Designing a minibinder against the ribosome maturation factor RimP

A leucine on one helix of RimP offers a hydrophobic foothold in a site otherwise rich in charged and polar residues. Beside that helix lies a strand whose backbone is available for hydrogen bonding. This RimP comes from Actinomycetota, and the binder is a 90-residue miniprotein. All structures and changes in binding described here are a computational model's predictions, not experimental observations.

Target sequence: MDISSRIIELAAPAAEAVGLVVEGVDVTAAGKRSRVLVTVDLPETEVGSADLDKVAEASRTIGAALDEANVPSTPYVLEVSTPGTDRALTERRHFLRARTRLVEIRLADRSVTGRVQDVDGDTVVLDVDGELQQVPLGEISEGRIVVELKRLGEK

Starting binder: GRIRYIFKVEVNPPVDGEPISIEVKVEFFVDDDDDFDADEILKEVIEKFGEELKDRGYEELVENAEELFEEAKKDGKVKPTFIREGDDDQ

The predicted pose of the binder on its target:
């Protein structure tokens, strides 16, 4: 079992104890230390962003689990983060996590922009200007969250 | 022992004009079996975000820094990273 898989085995239960799931682990060399990046997110059944409290608690519980297991066995720095908005949406769980968000979905030769309402089986349900459209996951090359701008004040 | 944390937040607020990226860091220390007050850390993050807005010439947005931060968060433009260094006790 490689080191990333071993870290996932340790981190996933620790994150789940605080209501988060491990989306991925990346281990890179950083001079004399390894950098262990664990990306966490809310479960696919949730809408919105993970609270700071939960990410902070996940960092503590994951850190404790790795320290107790002595994994990695060499010096390391643990980083616990959430996915960025520039992360490509390619899987069912990505679109479920994007519910209520405006997304641009790229198809073979066109794009469609709409607000994600739900994912029904393997079909993304989008609200495009008040009309629901169904986009099969198998037809999507990738989706991306569209940042919605509002003016908060005057120039 | 004590565990050193760096809470790093990258914010890409969608303000008028060109997109900007603001990085804020808060350092704190926690004893092994203690918790920390995430609400206090978040307040410090928002204050530093407002200071960075001012330093970059967005002074008119400072009084709305919290609202801008929360809106960026809804849009997924707030990426928190907790950097944890291990216990220094042998």
């Amino acid at each position: 079992m490689d080191i990333s898989s071993r870290i996932i085995e340790l981190a996933a239960p620790a994150a789940e104890a605080v209501g988060l799931v491990v989306e991925g682990v990346d281990v890179t060399a950083a001079g004399k230390r390894s950098r262990v990046l664990v990306t966490v997110d809310l479960p696919e059944t949730e809408v919105g962003s993970a609270d700071l409290d939960k990410v902070a608690e996940a960092s503590r519980t994951i850190g404790a689990a790795l320290d107790e297991a002595n994994v990695p066995s060499t010096p390391y720095v643990l980083e616990v983060s959430t996915p960025g908005t520039d992360r490509a949406l390619t899987e069912r769980r990505h679109f479920l996590r994007a519910r209520t968000r405006l997304v641009e979905i790229r198809l073979a030769d066109r794009s469609v922009t709409g607000r994600v309402q739900d994912v029904d089986g393997d079909t993304v349900v989008l609200d495009v200007d008040g009309e629901l459209q169904q986009v099969p996951l198998g037809e999507i090359s990738e989706g991306r969250i569209v940042v919605e701008l509002k003016r908060l004040g005057e120039k | 022992g004590r565990i050193r944390y760096i809470f790093k937040v990258e914010v890409n607020p969608p303000v008028d004009g060109e997109p900007i990226s603001i990085e804020v860091k808060v350092e704190f220390f926690v004893d092994d079996d203690d918790d920390f007050d995430a609400d206090e850390i978040l307040k410090e993050v928002i204050e530093k975000f407002g200071e960075e807005l001012k330093d970059r010439g967005y002074e008119e947005l400072v009084e709305n820094a919290e609202e801008l931060f929360e809106e960026a968060k809804k849009d997924g433009k707030v990426k928190p990273t907790f950097i944890r260094e291990g216990d220094d006790d042998q």

At the start, the binder's third strand pairs with the target's backbone at Leu78 and Val80. Binder residues Phe7, Leu42 and Phe82 gather around the target's leucine, Leu52, while an acidic binder loop meets target Arg60. Each candidate is made by mutating the best binder so far, the incumbent, and is compared with it.

The first candidate carries Lys73Asn, in the binder's second helix, where the lysine only grazes target Ser49. It scores about level with the incumbent, which stays. The asparagine finds no lasting contact, so there was probably little here to lose.

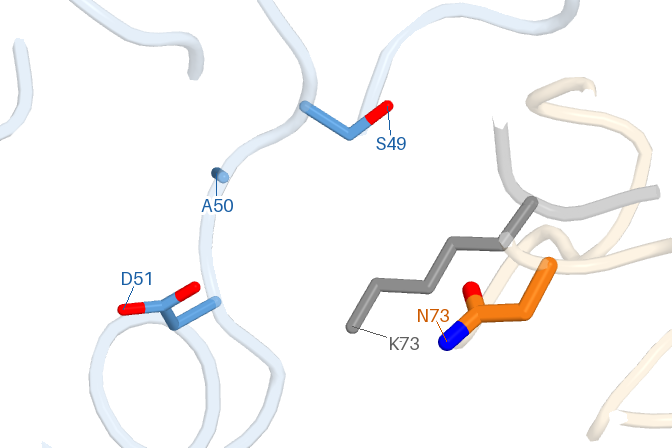
Lys73Asn near target Ser49, Ala50 and Asp51, with the old side chain in gray, the new one in orange and target residues in blue. Each close-up shows one of several predicted models, with close polar atoms joined by dashes; the description keeps to bonds found in a majority of the models.

Asp35Trp replaces a loop aspartate that lies against target Arg60 and forms a salt bridge with it. The result is essentially a tie, and the mutation is not kept. Tryptophan rests on target Glu57 and Arg60, and this packing may offset the lost charge pair.

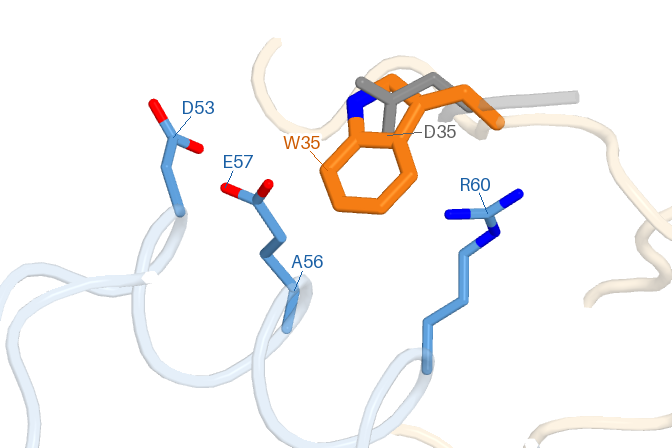
Asp35Trp with target Asp53, Ala56, Glu57 and Arg60.

Next come Leu42Trp, Asp75Arg and Val78Thr together. In the binder, Leu42 of the first helix touches target Leu52, Asp75 of the second sits near the like-charged target Glu148, and Val78 of the third strand has no stable target contact. This candidate scores far below the incumbent. No reliable bound pose emerges, so contacts cannot explain the drop. Tryptophan may be too bulky beside target Leu52, but any of the mutations could be responsible.

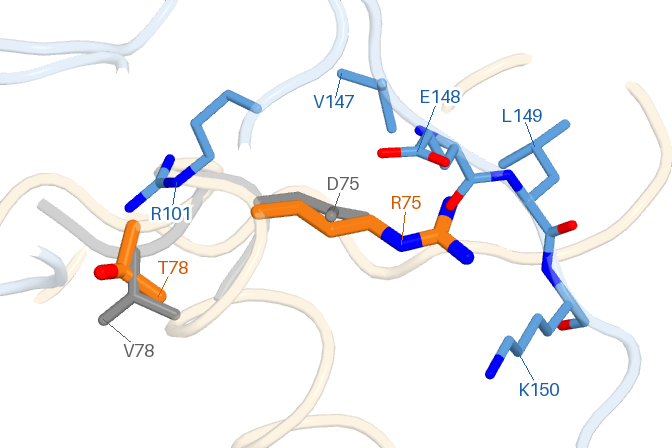
Asp75Arg and Val78Thr, laid onto the earlier design's pose, near target Arg101, Glu148 and Lys150.

Another candidate combines Asp34Thr, Asp35Tyr and Glu67Arg. Both loop aspartates engage target Arg60, the first through a backbone hydrogen bond and the second through its salt bridge, while the second-helix glutamate brushes target Leu152. The combination scores below the incumbent. The tyrosine packs and hydrogen bonds with target Arg60, but the threonine lets go, and the new arginine remains peripheral. The binder also shifts, losing packing on target Asp53 and Ala56, which may account for the cost.

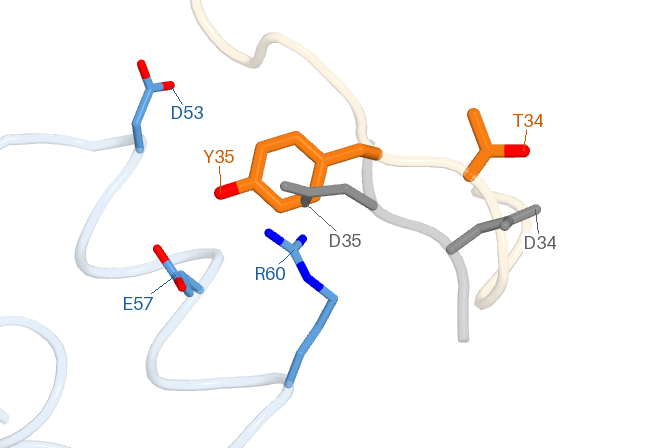
Asp35Tyr and Asp34Thr with target Asp53, Glu57 and Arg60.

Phe82Lys changes a third-strand residue whose ring lies against target Leu52, Val55, Ala56 and Ser59, and whose backbone pairs with target Val80. It scores far below the incumbent, and the binder can no longer be placed with confidence. The likely reason is that a largely nonpolar patch cannot compensate a charged lysine for leaving water.

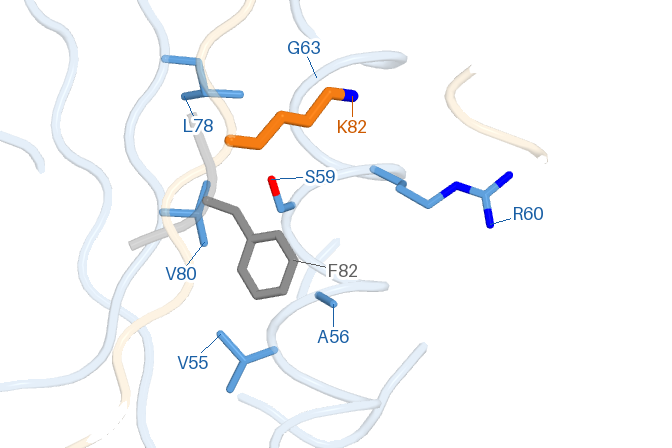
Phe82Lys among target Val55, Ala56, Ser59 and Val80.

Farther along that strand, Glu85Asn alters a residue in marginal contact with target Arg33. Candidate and incumbent score about the same, so glutamate stays. The asparagine skims target Arg33, Tyr76 and Val77. Salt bridges to target Arg60 and Arg151 disappear elsewhere, suggesting that they contribute little.

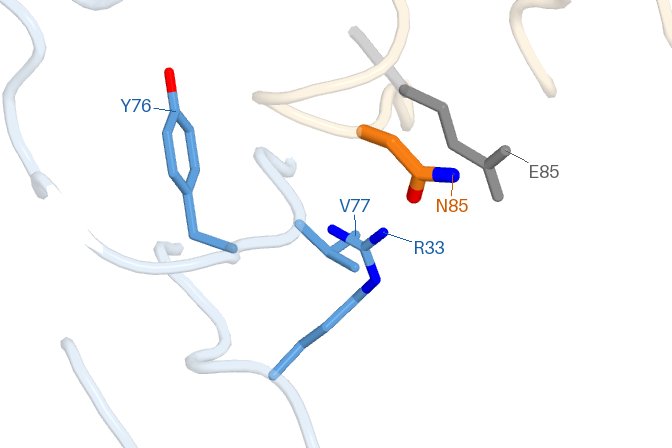
Glu85Asn beside target Arg33, Tyr76 and Val77.

Asp16Glu, Leu42Arg and Ile83Ala are tried as a set. The loop aspartate forms a salt bridge with target Arg151, the leucine meets target Leu52, and the third-strand isoleucine leans on target Glu79. The set scores far below the incumbent and yields no dependable pose. A charge beside target Leu52 is a plausible cause, although neither replacement of binder Leu42 has been tested alone.

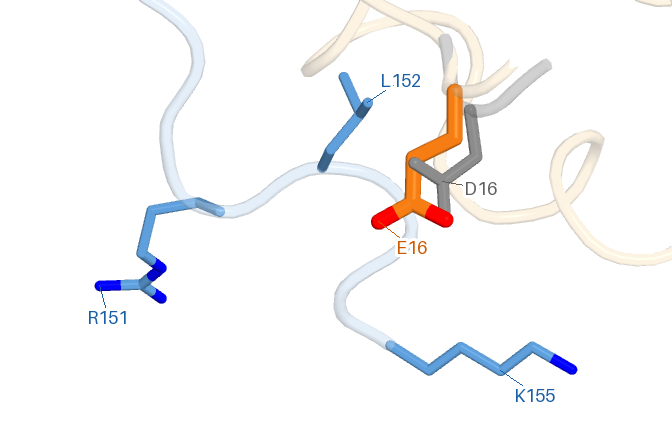
Asp16Glu near target Arg151, Leu152 and Lys155.

Phe7Met exchanges a first-strand ring that touches target Leu52 for a flexible chain. It scores below the incumbent. Methionine holds no steady contact, and the binder moves, gaining backbone hydrogen bonds to target Ser49 but losing packing on target Ala56 and salt bridges to target Arg60 and Arg151. The ring probably helps seat the binder.

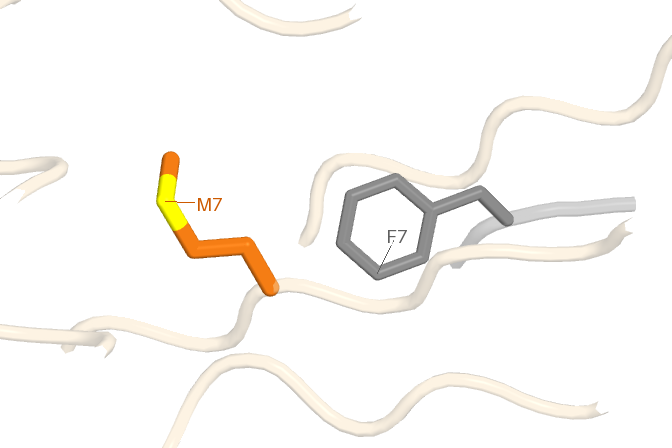
Phe7Met, with the old binder laid onto the new pose and no target residue close enough to draw.

Asp35Pro returns to the loop aspartate paired with target Arg60. This candidate scores above the starting design and becomes the incumbent. Proline makes no lasting target contact, and binder Ala38 loosens from target Asp53, so the contacts do not explain the gain. Proline restricts the backbone and may favor a useful loop shape. As with tryptophan here, the salt bridge appears dispensable.

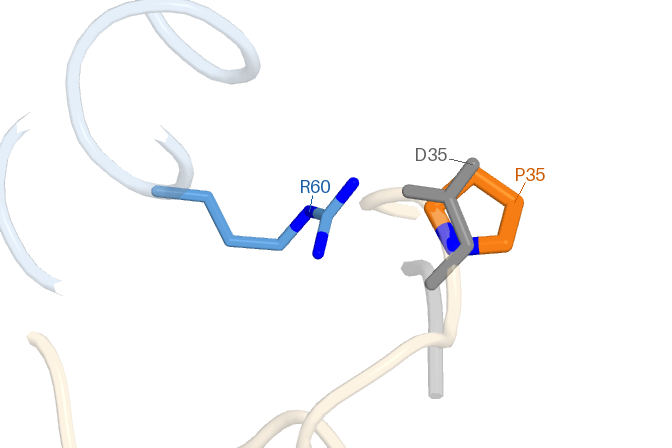
Asp35Pro beside target Arg60.

On this background come Val15Leu, Asp75Glu and Arg84Lys. The loop valine and helical aspartate lightly touch target Leu149 and Arg101, respectively. The third-strand arginine packs against target Gly63 and Leu78 and forms a salt bridge with target Asp67. The candidate scores below the incumbent. Lysine keeps only the backbone pairing with target Leu78, the other new residues make little or no contact, and binder Asp16 leaves target Arg151. Losing arginine's reach may matter, though its share is not isolated.

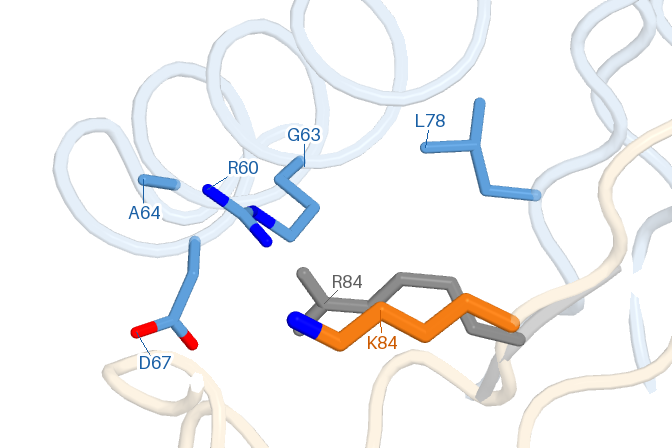
Arg84Lys with target Gly63, Asp67 and Leu78.

Ala38Thr adds a hydroxyl and a methyl group in the first helix, where alanine scarcely reaches target Asp53. It scores far above the incumbent and is carried forward. Threonine hydrogen bonds to that aspartate, even as packing on target Arg151 and Leu152 is lost elsewhere. A short donor held on a helix probably suits the carboxylate because it gives up little freedom to make the bond.

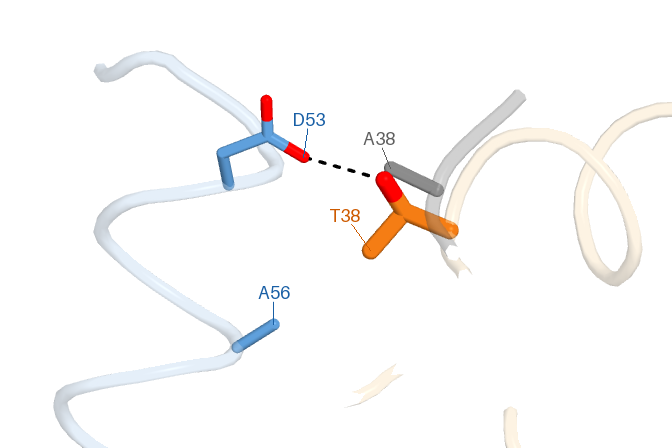
Ala38Thr with target Asp53 and Ala56.

Phe82Leu puts a smaller hydrophobic residue in place of the ring spanning target Leu52, Val55, Ala56 and Ser59. The candidate scores below the incumbent. Leucine retains the backbone pairing and target Ala56 and Ser59, but misses the rest of the patch. Although binder Pro80 now touches target Val55, leucine seems too small to fill the space.

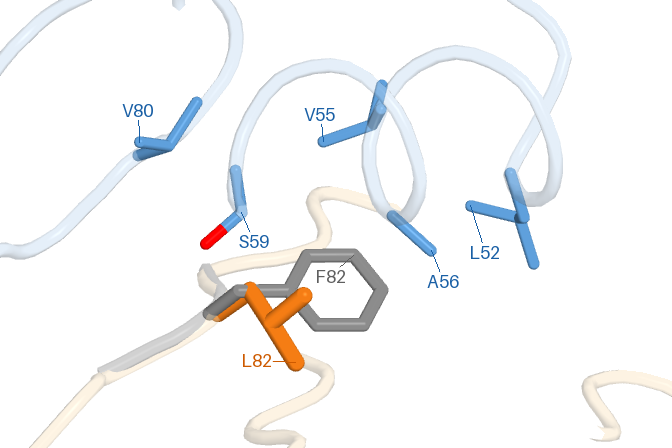
Phe82Leu among target Leu52, Val55, Ala56, Ser59 and Val80.

Asp33Gly, Lys77Glu and Asp88Asn all fall in binder loops. Asp33 brushes target Arg60, Lys77 grazes target Val147 and Glu148, and Asp88 forms a salt bridge with target Arg33. Together the mutations score above the incumbent, and all three are kept. The new glutamate forms a salt bridge with target Arg101, while the asparagine hydrogen bonds to the backbone of target Pro72 and Thr74 and rests on target Tyr76. Glycine stays at the margin. Better charge matching and an amide able to donate hydrogen bonds could both help, but the credit cannot be divided.

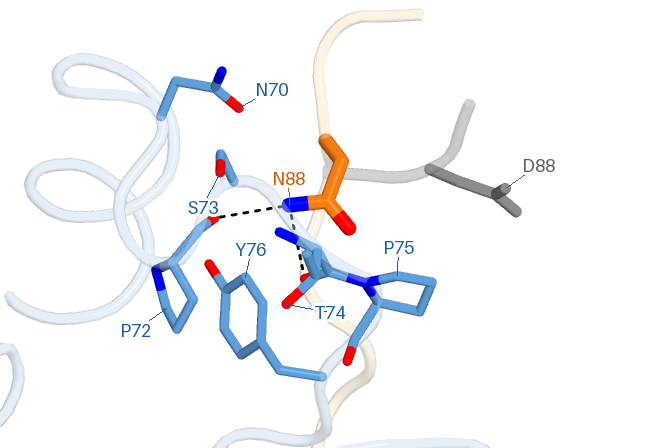
Asp88Asn, with the old binder laid onto the new pose, near target Pro72, Thr74 and Tyr76.

Tyr5Trp enlarges a first-strand residue that just reaches target Ser59 and Arg60. It scores roughly even with the incumbent and is set aside. Tryptophan does pack against both residues, but contacts elsewhere are both gained and lost, perhaps cancelling out.

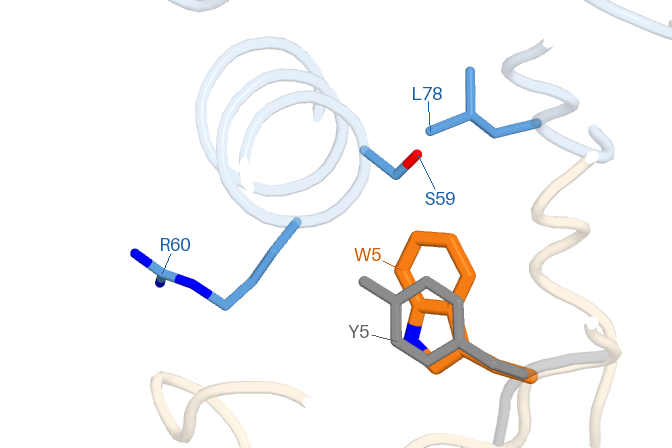
Tyr5Trp with target Ser59, Arg60 and Leu78.

Thr81Ile changes a third-strand threonine that touches and hydrogen bonds to target Ser81. This one scores far below the incumbent. Isoleucine packs against target Glu79 and Ser81, and new contacts appear elsewhere, but the hydrogen bond is gone. Since both residues are beta-branched and suit strands, the missing hydroxyl is the likely cause.

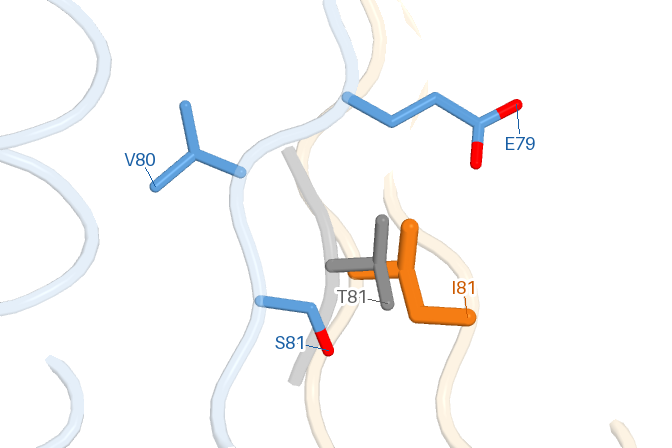
Thr81Ile beside target Glu79, Val80 and Ser81.

Phe82Leu is now tried with the three loop mutations in place, where the ring still covers target Leu52, Val55, Ala56 and Ser59. Again it scores below the incumbent. Leucine once more loses target Leu52 and Val55, supporting the inference that this patch favors the larger ring.

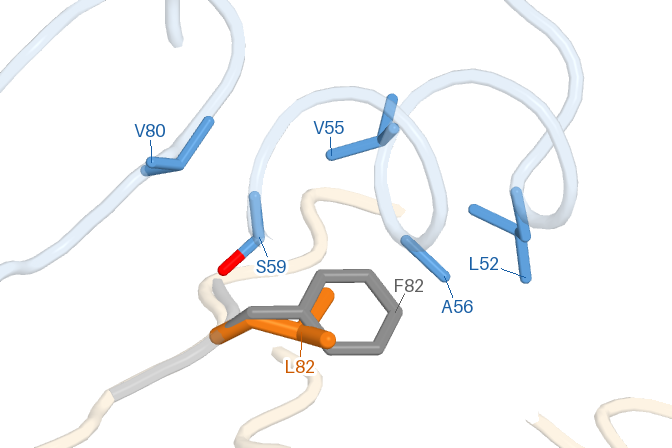
Phe82Leu with target Leu52, Val55, Ala56, Ser59 and Val80.

Asp75Gln and Lys79Gln then accompany Phe82Leu. In the incumbent, the aspartate forms a salt bridge with target Lys150, the third-strand lysine lies against target Gly84, and the phenylalanine occupies its usual patch. The trio scores far below the incumbent. Binder Gln75 trades the salt bridge for contacts with target Arg101 and Leu149, and binder Gln79 hydrogen bonds to target Ser81 and Thr82. The leucine keeps target Val55 but misses target Leu52. Packing on target Arg60 and the salt bridge to target Asp67 also go, so the combined losses probably outweigh the new hydrogen bonds.

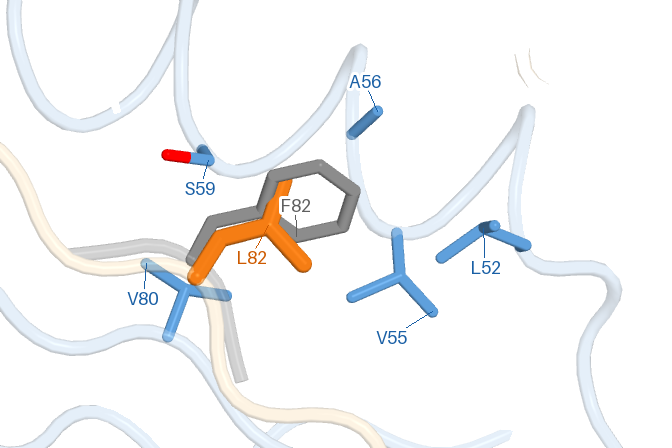
Phe82Leu shown against target Leu52, Val55, Ala56, Ser59 and Val80.

The best design overall carries Asp33Gly, Asp35Pro, Ala38Thr, Lys77Glu and Asp88Asn. It scores far above the starting binder, and its interface is predicted with confidence.

Final binder: GRIRYIFKVEVNPPVDGEPISIEVKVEFFVDDGDPFDTDEILKEVIEKFGEELKDRGYEELVENAEELFEEAKKDGEVKPTFIREGDNDQ

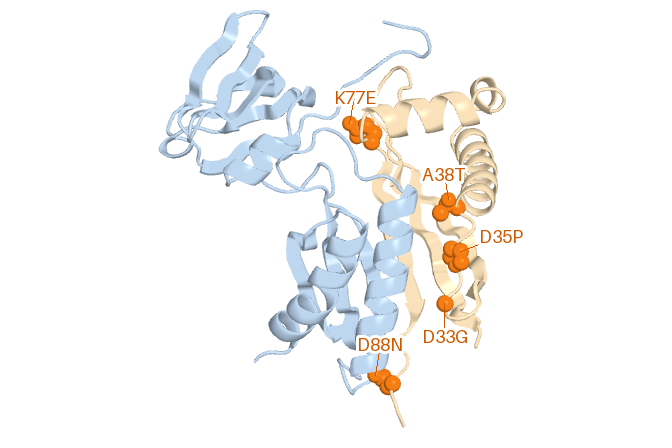
The whole final complex, with the target in pale blue, the binder in pale orange and side chains that differ from the start as orange spheres.

The predictions favor a binder that pairs a strand with target Leu78 and Val80 and surrounds target Leu52 with hydrophobic side chains. Phenylalanine is preferred at binder positions 7 and 82, with less direct support for leucine at 42. Threonines at binder positions 38 and 81 supply hydrogen bonds to target Asp53 and Ser81, and proline suits the binder's loop at 35. Evidence from combined mutations also favors binder Arg84 facing target Asp67, binder Glu77 facing target Arg101, and binder Asn88 against the target loop around Pro72.

The changes to avoid, by these predictions, are a charged or smaller side chain at binder position 82, loss of the ring at 7, loss of the hydroxyl at 81, and possibly bulk or charge at 42. Extra contacts at the rim are not expected to make up for those losses.